The target is a chromosome segregation ATPase from Paenibacillaceae, or possibly one domain of it. Its binding site is a long, mostly helical surface where hydrophobic side chains lie among polar and charged ones.

Target sequence: MENLLQQILQEIQRLKEDVRQVNQNQLLLNENQHQMSHQINAIHQSVVRIEDGQPKDIFALLEKIHHNFLDKDAEIAALNKRVFRLETDIEKFNRQ

The starting design is an 86-residue minibinder that lays two helices along this site: SGKARQLRQESQELRQEAKGYDEEAMSAGREYQEKQKRAEEAGEDLDEEIAALEKQIVKAARKLVKTLEKLQKVVQQMIDLLEAMS

The two are predicted to dock like this:
Amino acid sequence: MENLLQQILQEIQRLKEDVRQVNQNQLLLNENQHQMSHQINAIHQSVVRIEDGQPKDIFALLEKIHHNFLDKDAEIAALNKRVFRLETDIEKFNRQ
Amino acid sequence: SGKARQLRQESQELRQEAKGYDEEAMSAGREYQEKQKRAEEAGEDLDEEIAALEKQIVKAARKLVKTLEKLQKVVQQMIDLLEAMS
Repeated sequence: MENLLQQILQEIQRLKEDVRQVNQNQLLLNENQHQMSHQINAIHQSVVRIEDGQPKDIFALLEKIHHNFLDKDAEIAALNKRVFRLETDIEKFNRQ
Repeated sequence: SGKARQLRQESQELRQEAKGYDEEAMSAGREYQEKQKRAEEAGEDLDEEIAALEKQIVKAARKLVKTLEKLQKVVQQMIDLLEAMS
């Protein structure tokens, strides 16, 4: 009886930590989604300005496009790693 | 899990495509800047070359935007997958 209660308490503690990690992951995903959408929109607006023939300094707008693209690419690379980690965790769970 | 692998592979292909268009736009942009400076400083008539480079920049930047729009859709599907599994 006492050993069973200790095992149950350990599992409850593990469940609490799992829930905390899931909540933190969801907050990070939501933040990344907003940043990615903002960065793509900024790149789109810079291209529209170049197309409209309005820029007094085309190179400055192009550098902005380039920096926004580099930031976006880095964020997608990080997301790819998270998706890969999730695939691995699910495969490990299914084998238990 | 097959879906997750498929999305990762598709995102990687689109990233490489976007990187190519970004490099093309930046290369044309640097050449544009150099010719613009020569025309202003030396009084050379480079109007036709500058106009052609501006068209190259716009064309590459449009391809970059289109590729990034496709990539955003794939990224949204990846985010949706992660939320569904969490």

All structures and outcomes here are computed predictions, and none has been checked in the laboratory. Each step is compared with the baseline, the best design up to that point.

Step 1 makes two changes in the binder's first helix, K3E and Q33E. Lys3 has no lasting contact with the target, while Gln33 rests against target Phe59. The pair is predicted to be tolerated, and the baseline stays. Glu3 remains free and Glu33 still meets Phe59, probably because glutamate has much the same shape as glutamine.

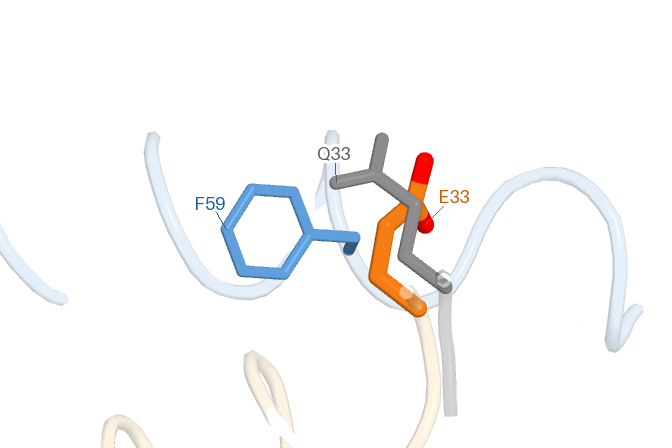
Q33E beside target Phe59, with the old side chain gray, the new one orange and target residues blue. In every panel, a dashed line is a polar contact in that particular model; the discussion ignores those that don't recur across predictions.

Step 2, R8Q, replaces a first-helix arginine that touches target Val83 and Phe84 and forms a salt bridge with Glu87. Computed binding hardly moves, so the change is not kept. Gln8 retains only Phe84, while binder Ile79 picks up target Asn30. The salt bridge may contribute little, as is common for charge pairs exposed to water.

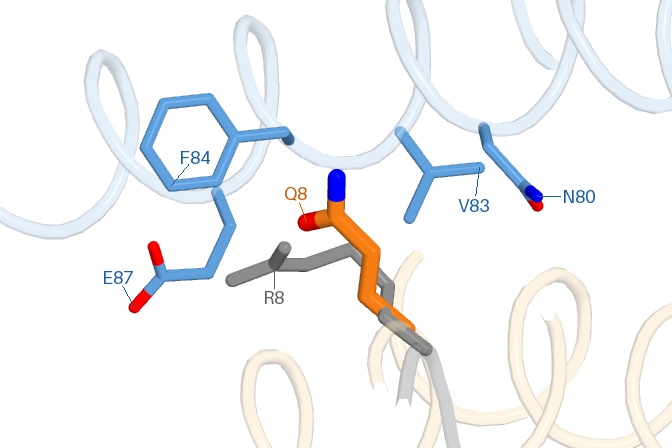
R8Q with target Asn80, Val83, Phe84 and Glu87.

Step 3 combines S11H and R30W on the first helix. Ser11 hydrogen-bonds to target Asn80, and Arg30 lies against target Phe59. The variant scores below the baseline and is dropped. It cannot be placed reliably on the target, so there are no new contacts to interpret. Histidine might crowd the space that serine fits, but either change could be responsible.

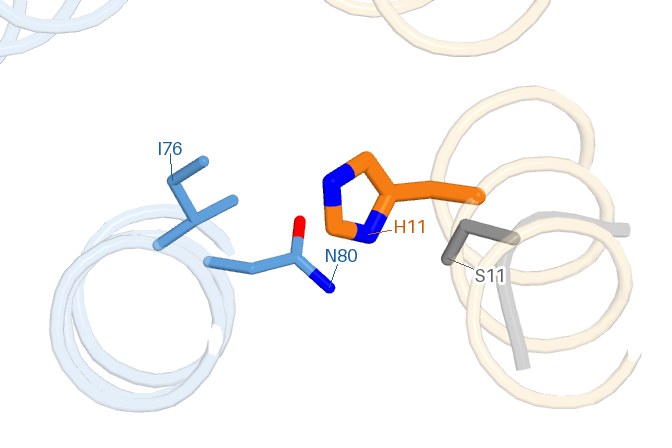
S11H near target Ile76 and Asn80.

In step 4, R5N alters an arginine near the binder's N-terminus that only grazes target Glu87. The predicted effect is neutral, and the baseline stands. Asn5 grazes the same residue, and binder Arg8 loses its contact with target Val83. Position 5 seems too peripheral for its charge to matter much.

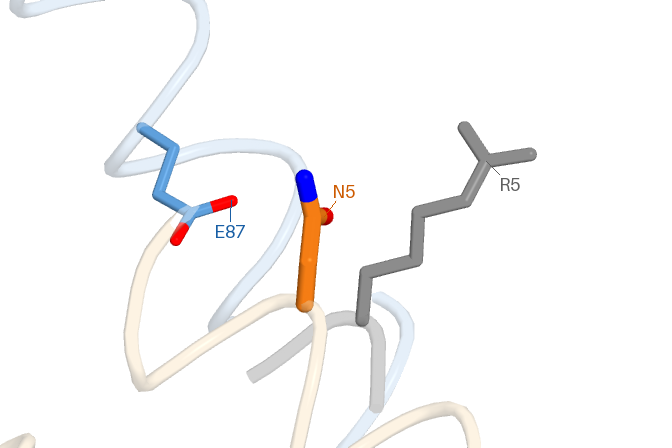
R5N next to target Glu87.

Step 5 tries M26L and Y32W, further along the first helix. Met26 contacts target Leu62 and His66, and Tyr32 contacts target Ile58. The variant scores level with the baseline and is set aside. Leu26 keeps both partners, as a similar hydrophobic residue might, whereas Trp32 leaves Ile58 and merely brushes target Lys56. The tyrosine contact may therefore be dispensable.

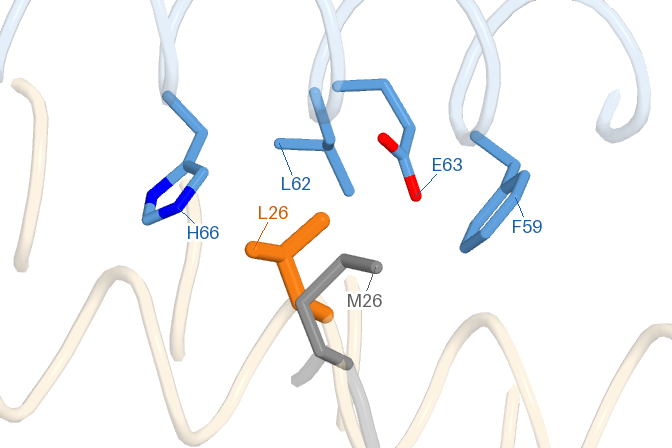
M26L among target Phe59, Leu62, Glu63 and His66.

Step 6, E54R, reverses the charge of a second-helix residue that sits against target Ile58. The modelled interaction gets stronger, and this design becomes the baseline. Arg54 keeps the Ile58 contact and adds hydrogen bonds to the backbone of target Ile50, Glu51 and Gly53, where a helix gives way to a loop. The likely reason is that arginine can donate hydrogen bonds to carbonyl oxygens, which glutamate cannot, and its charge suits the nearby Glu51.

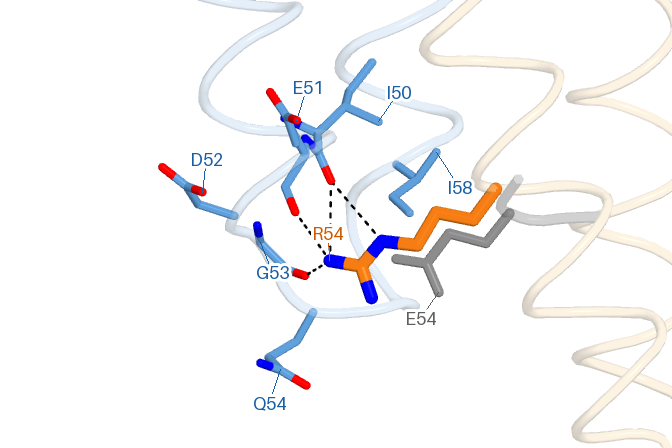
E54R with target Ile50, Glu51, Gly53 and Ile58.

Step 7 pairs A61L with L68M in the middle of the second helix. Ala61 reaches only target Val47, while Leu68 touches target Ile40, Phe69 and Lys72. Computed binding goes up by a large margin, and both changes are carried forward. Leu61 now nestles among target Ile43, Val47, Leu62 and Ile65, and Met68 keeps just Ile40. Nearby, binder Arg54 settles against target Ile50, giving up Ile58 and its hydrogen bonds to Ile50 and Glu51. Leucine plausibly fills a hydrophobic hollow that alanine leaves open, and flexible methionine may ease the fit, but their contributions cannot be separated.

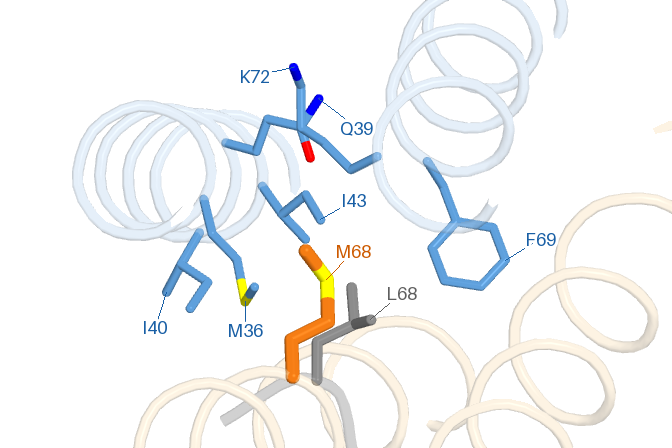
L68M with target Met36, Ile40, Ile43, Phe69 and Lys72.

Step 8 introduces R30F and Q36G late in the first helix. Arg30 leans on target Phe59, and Gln36 just skims target Lys56. The changes are predicted to be tolerated but are not adopted. Phe30 also meets Phe59, and Gly36 has no stable partner. An aromatic ring apparently offers little here beyond what arginine's long side chain provides.

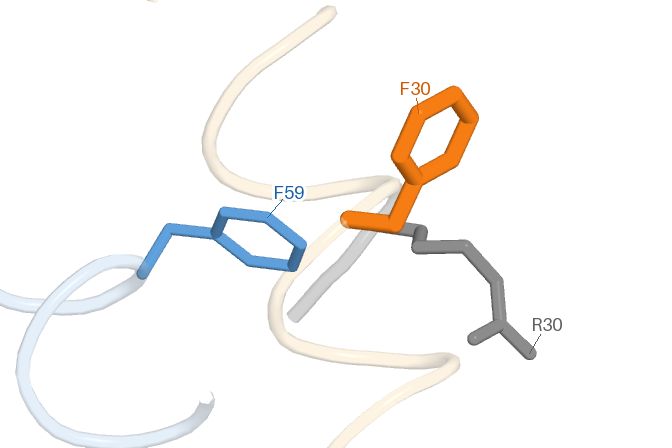
R30F beside target Phe59.

Step 9 changes both helices, with A28L and E69K. Ala28 makes no consistent target contact, and Glu69 lightly touches target Ile40 and His44. The modelled interaction is about as strong as before, leaving the baseline in place. Leu28 stays out of the interface, while Lys69 settles against Ile40. Losses elsewhere, including a salt bridge from binder Lys19 to target Asp73, may offset that gain.

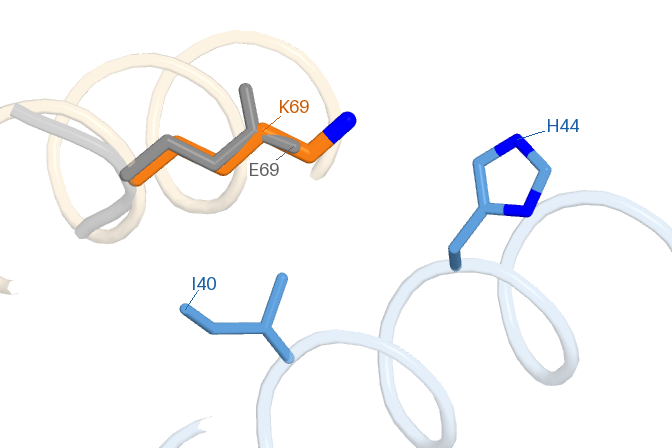
E69K near target Ile40 and His44.

Step 10 revisits R8Q, this time with D22V. Binder Arg8 currently touches target Phe84, while Asp22, midway along the first helix, hydrogen-bonds to target His66 and lies against both His66 and Phe69. Computed binding holds steady, and neither change is kept. Gln8 shifts to target Asn80, and Val22 contacts both rings without the hydrogen bond. Nonpolar packing may compensate for the lost polar interaction.

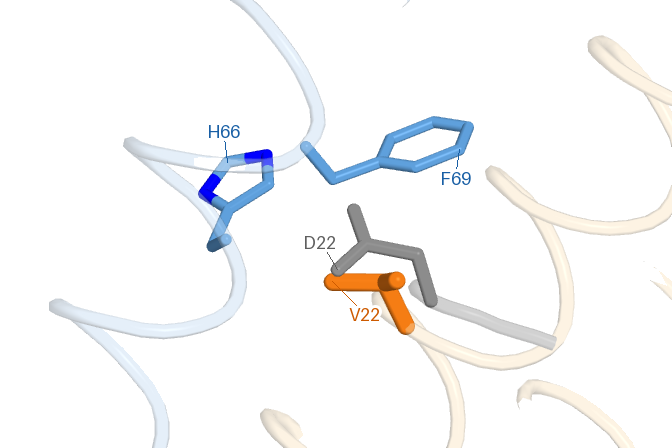
D22V with target His66 and Phe69.

In step 11, R54M replaces the binder arginine that now rests on target Ile50. The change is predicted to be damaging, so arginine stays. Met54 contacts target Ile58 instead, as the original glutamate does. Since arginine is favored over both an acidic and a nonpolar residue, its positive charge or its reach toward Ile50 probably matters, even though its hydrogen bonds vary between models.

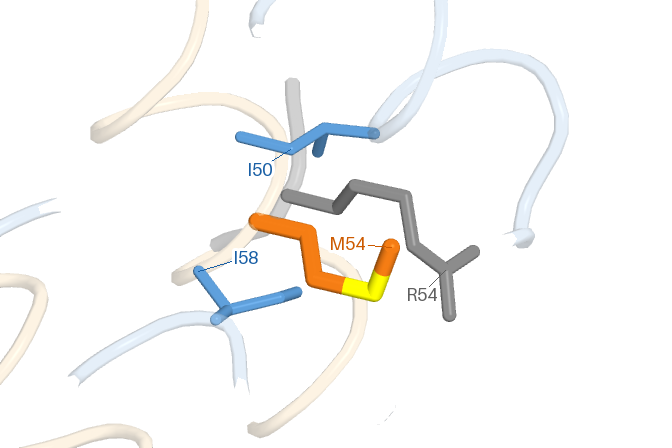
R54M with target Ile50 and Ile58.

Step 12 tests E69K alone, where binder Glu69 has only glancing contact with target Ile40 and His44. The predicted effect is again neutral, and glutamate remains. Lys69 lies against Ile40, presumably through its hydrocarbon stem. Together with step 9, this suggests that the position has little preference for either charge.

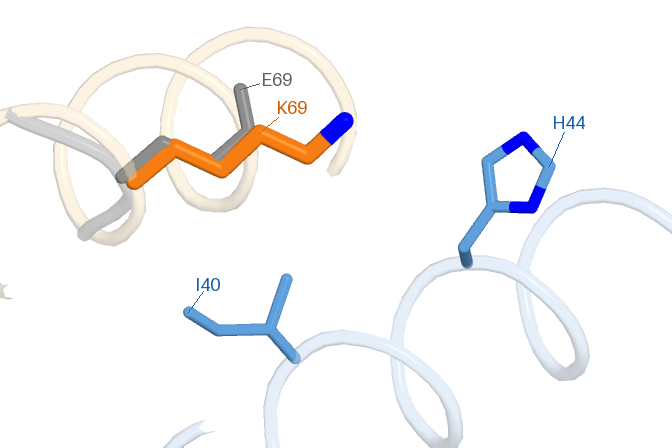
E69K as a single change, beside target Ile40 and His44.

Step 13, L64F, puts an aromatic ring at a second-helix position where leucine touches target Phe69. The variant scores above the baseline and replaces it. Phe64 keeps Phe69 and also reaches target Ile43 and Ile65. Binder Leu61 gives up Ile43, while binder Glu69 gains a hydrogen bond to target His44. The larger, flat side chain likely covers this hydrophobic patch more completely.

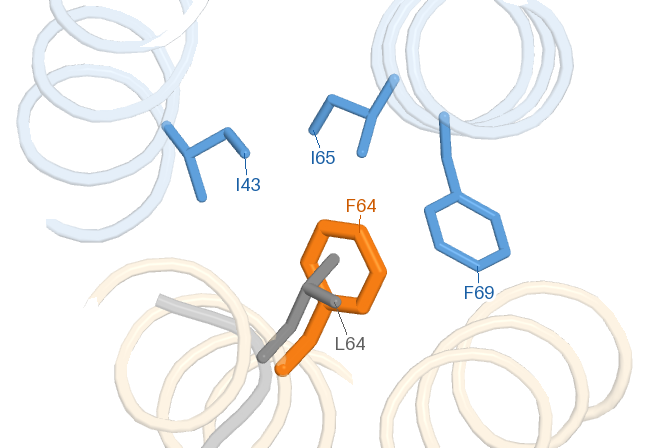
L64F among target Ile43, Ile65 and Phe69.

Step 14 makes the change R15K in the first helix. Arg15 forms a salt bridge with target Asp73 and lies along Ile76 and Ala77. Computed binding is essentially unchanged, and arginine is retained. Lys15 preserves the salt bridge but not the other two contacts, and binder Lys19 loses its own bridge to Asp73. One positive partner for that aspartate may be enough.

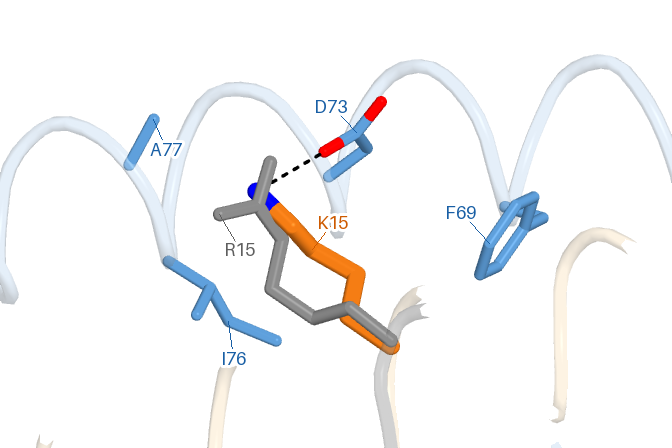
R15K with target Phe69, Asp73, Ile76 and Ala77.

Step 15 joins Q33K in the first helix with L71A in the second. Gln33 contacts target Phe59, and Leu71 contacts target Met36 and Ile76. The modelled interaction gets weaker, and the pair is discarded. Lys33 still meets Phe59, but Ala71 scarcely reaches Met36. Binder Arg8 also loses target Val83, Phe84 and its salt bridge to Glu87. A gap left by the shorter alanine is a plausible cause, although neither change is tested alone.

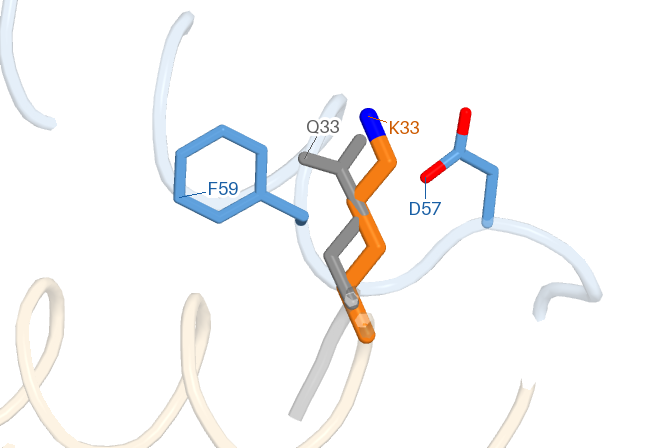
Q33K near target Asp57 and Phe59.

Step 16, S86I, alters the binder's C-terminal residue, a serine beyond the helix that faintly touches target Val22. Computed binding goes down, so serine stays. Ile86 makes fuller contact with Val22, but the binder's N-terminal region rearranges: Ser1 gains backbone hydrogen bonds to target Glu87 and Glu91, while Arg8 loses target Val83, Phe84 and Glu87. Given that R8Q is tolerated, these contacts do not clearly explain the decline.

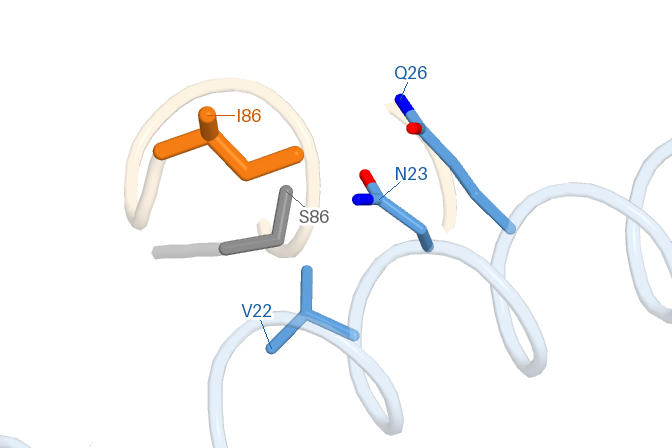
S86I with target Val22, Asn23 and Gln26.

The best design overall comes from step 13 and carries E54R, A61L, L64F and M68 in place of Leu68, the L68M change. Its predicted binding is far stronger than that of the starting design, and its interface is modelled with confidence.

Final sequence: SGKARQLRQESQELRQEAKGYDEEAMSAGREYQEKQKRAEEAGEDLDEEIAALRKQIVKALRKFVKTMEKLQKVVQQMIDLLEAMS

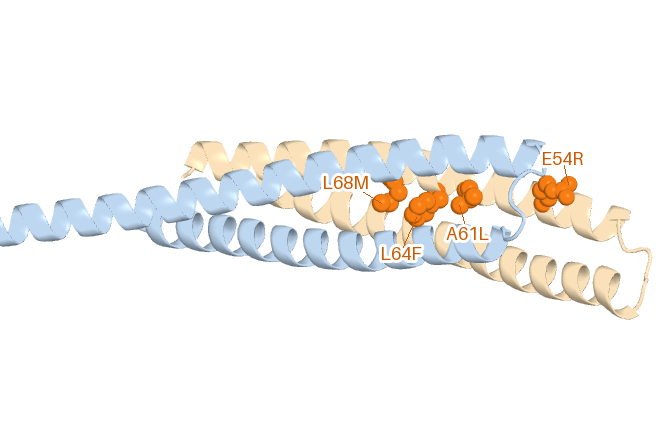
The whole final complex, with the target pale blue, the binder pale orange and side chains that differ from the start as orange spheres.

For this target, the predictions favor substantial hydrophobic side chains in the middle of the binder's second helix. Leu61, introduced together with Met68, and the aromatic Phe64 cover the patch formed by target Ile43, Val47, Leu62, Ile65 and Phe69. Binder Met68 and Leu71 extend that packing toward target Met36, Ile40 and Ile76. At binder position 54, near target Ile50 and Glu51, arginine is preferred to glutamate or methionine.

The models are more permissive at binder positions 5, 8, 22, 26, 32 and 69, and accept either arginine or lysine at 15, opposite target Asp73. They argue against isoleucine at the binder's C-terminus and against the pairs S11H with R30W and Q33K with L71A. The cautious reading is to keep binder position 11 small and polar, and position 71 large enough to reach its hydrophobic partners.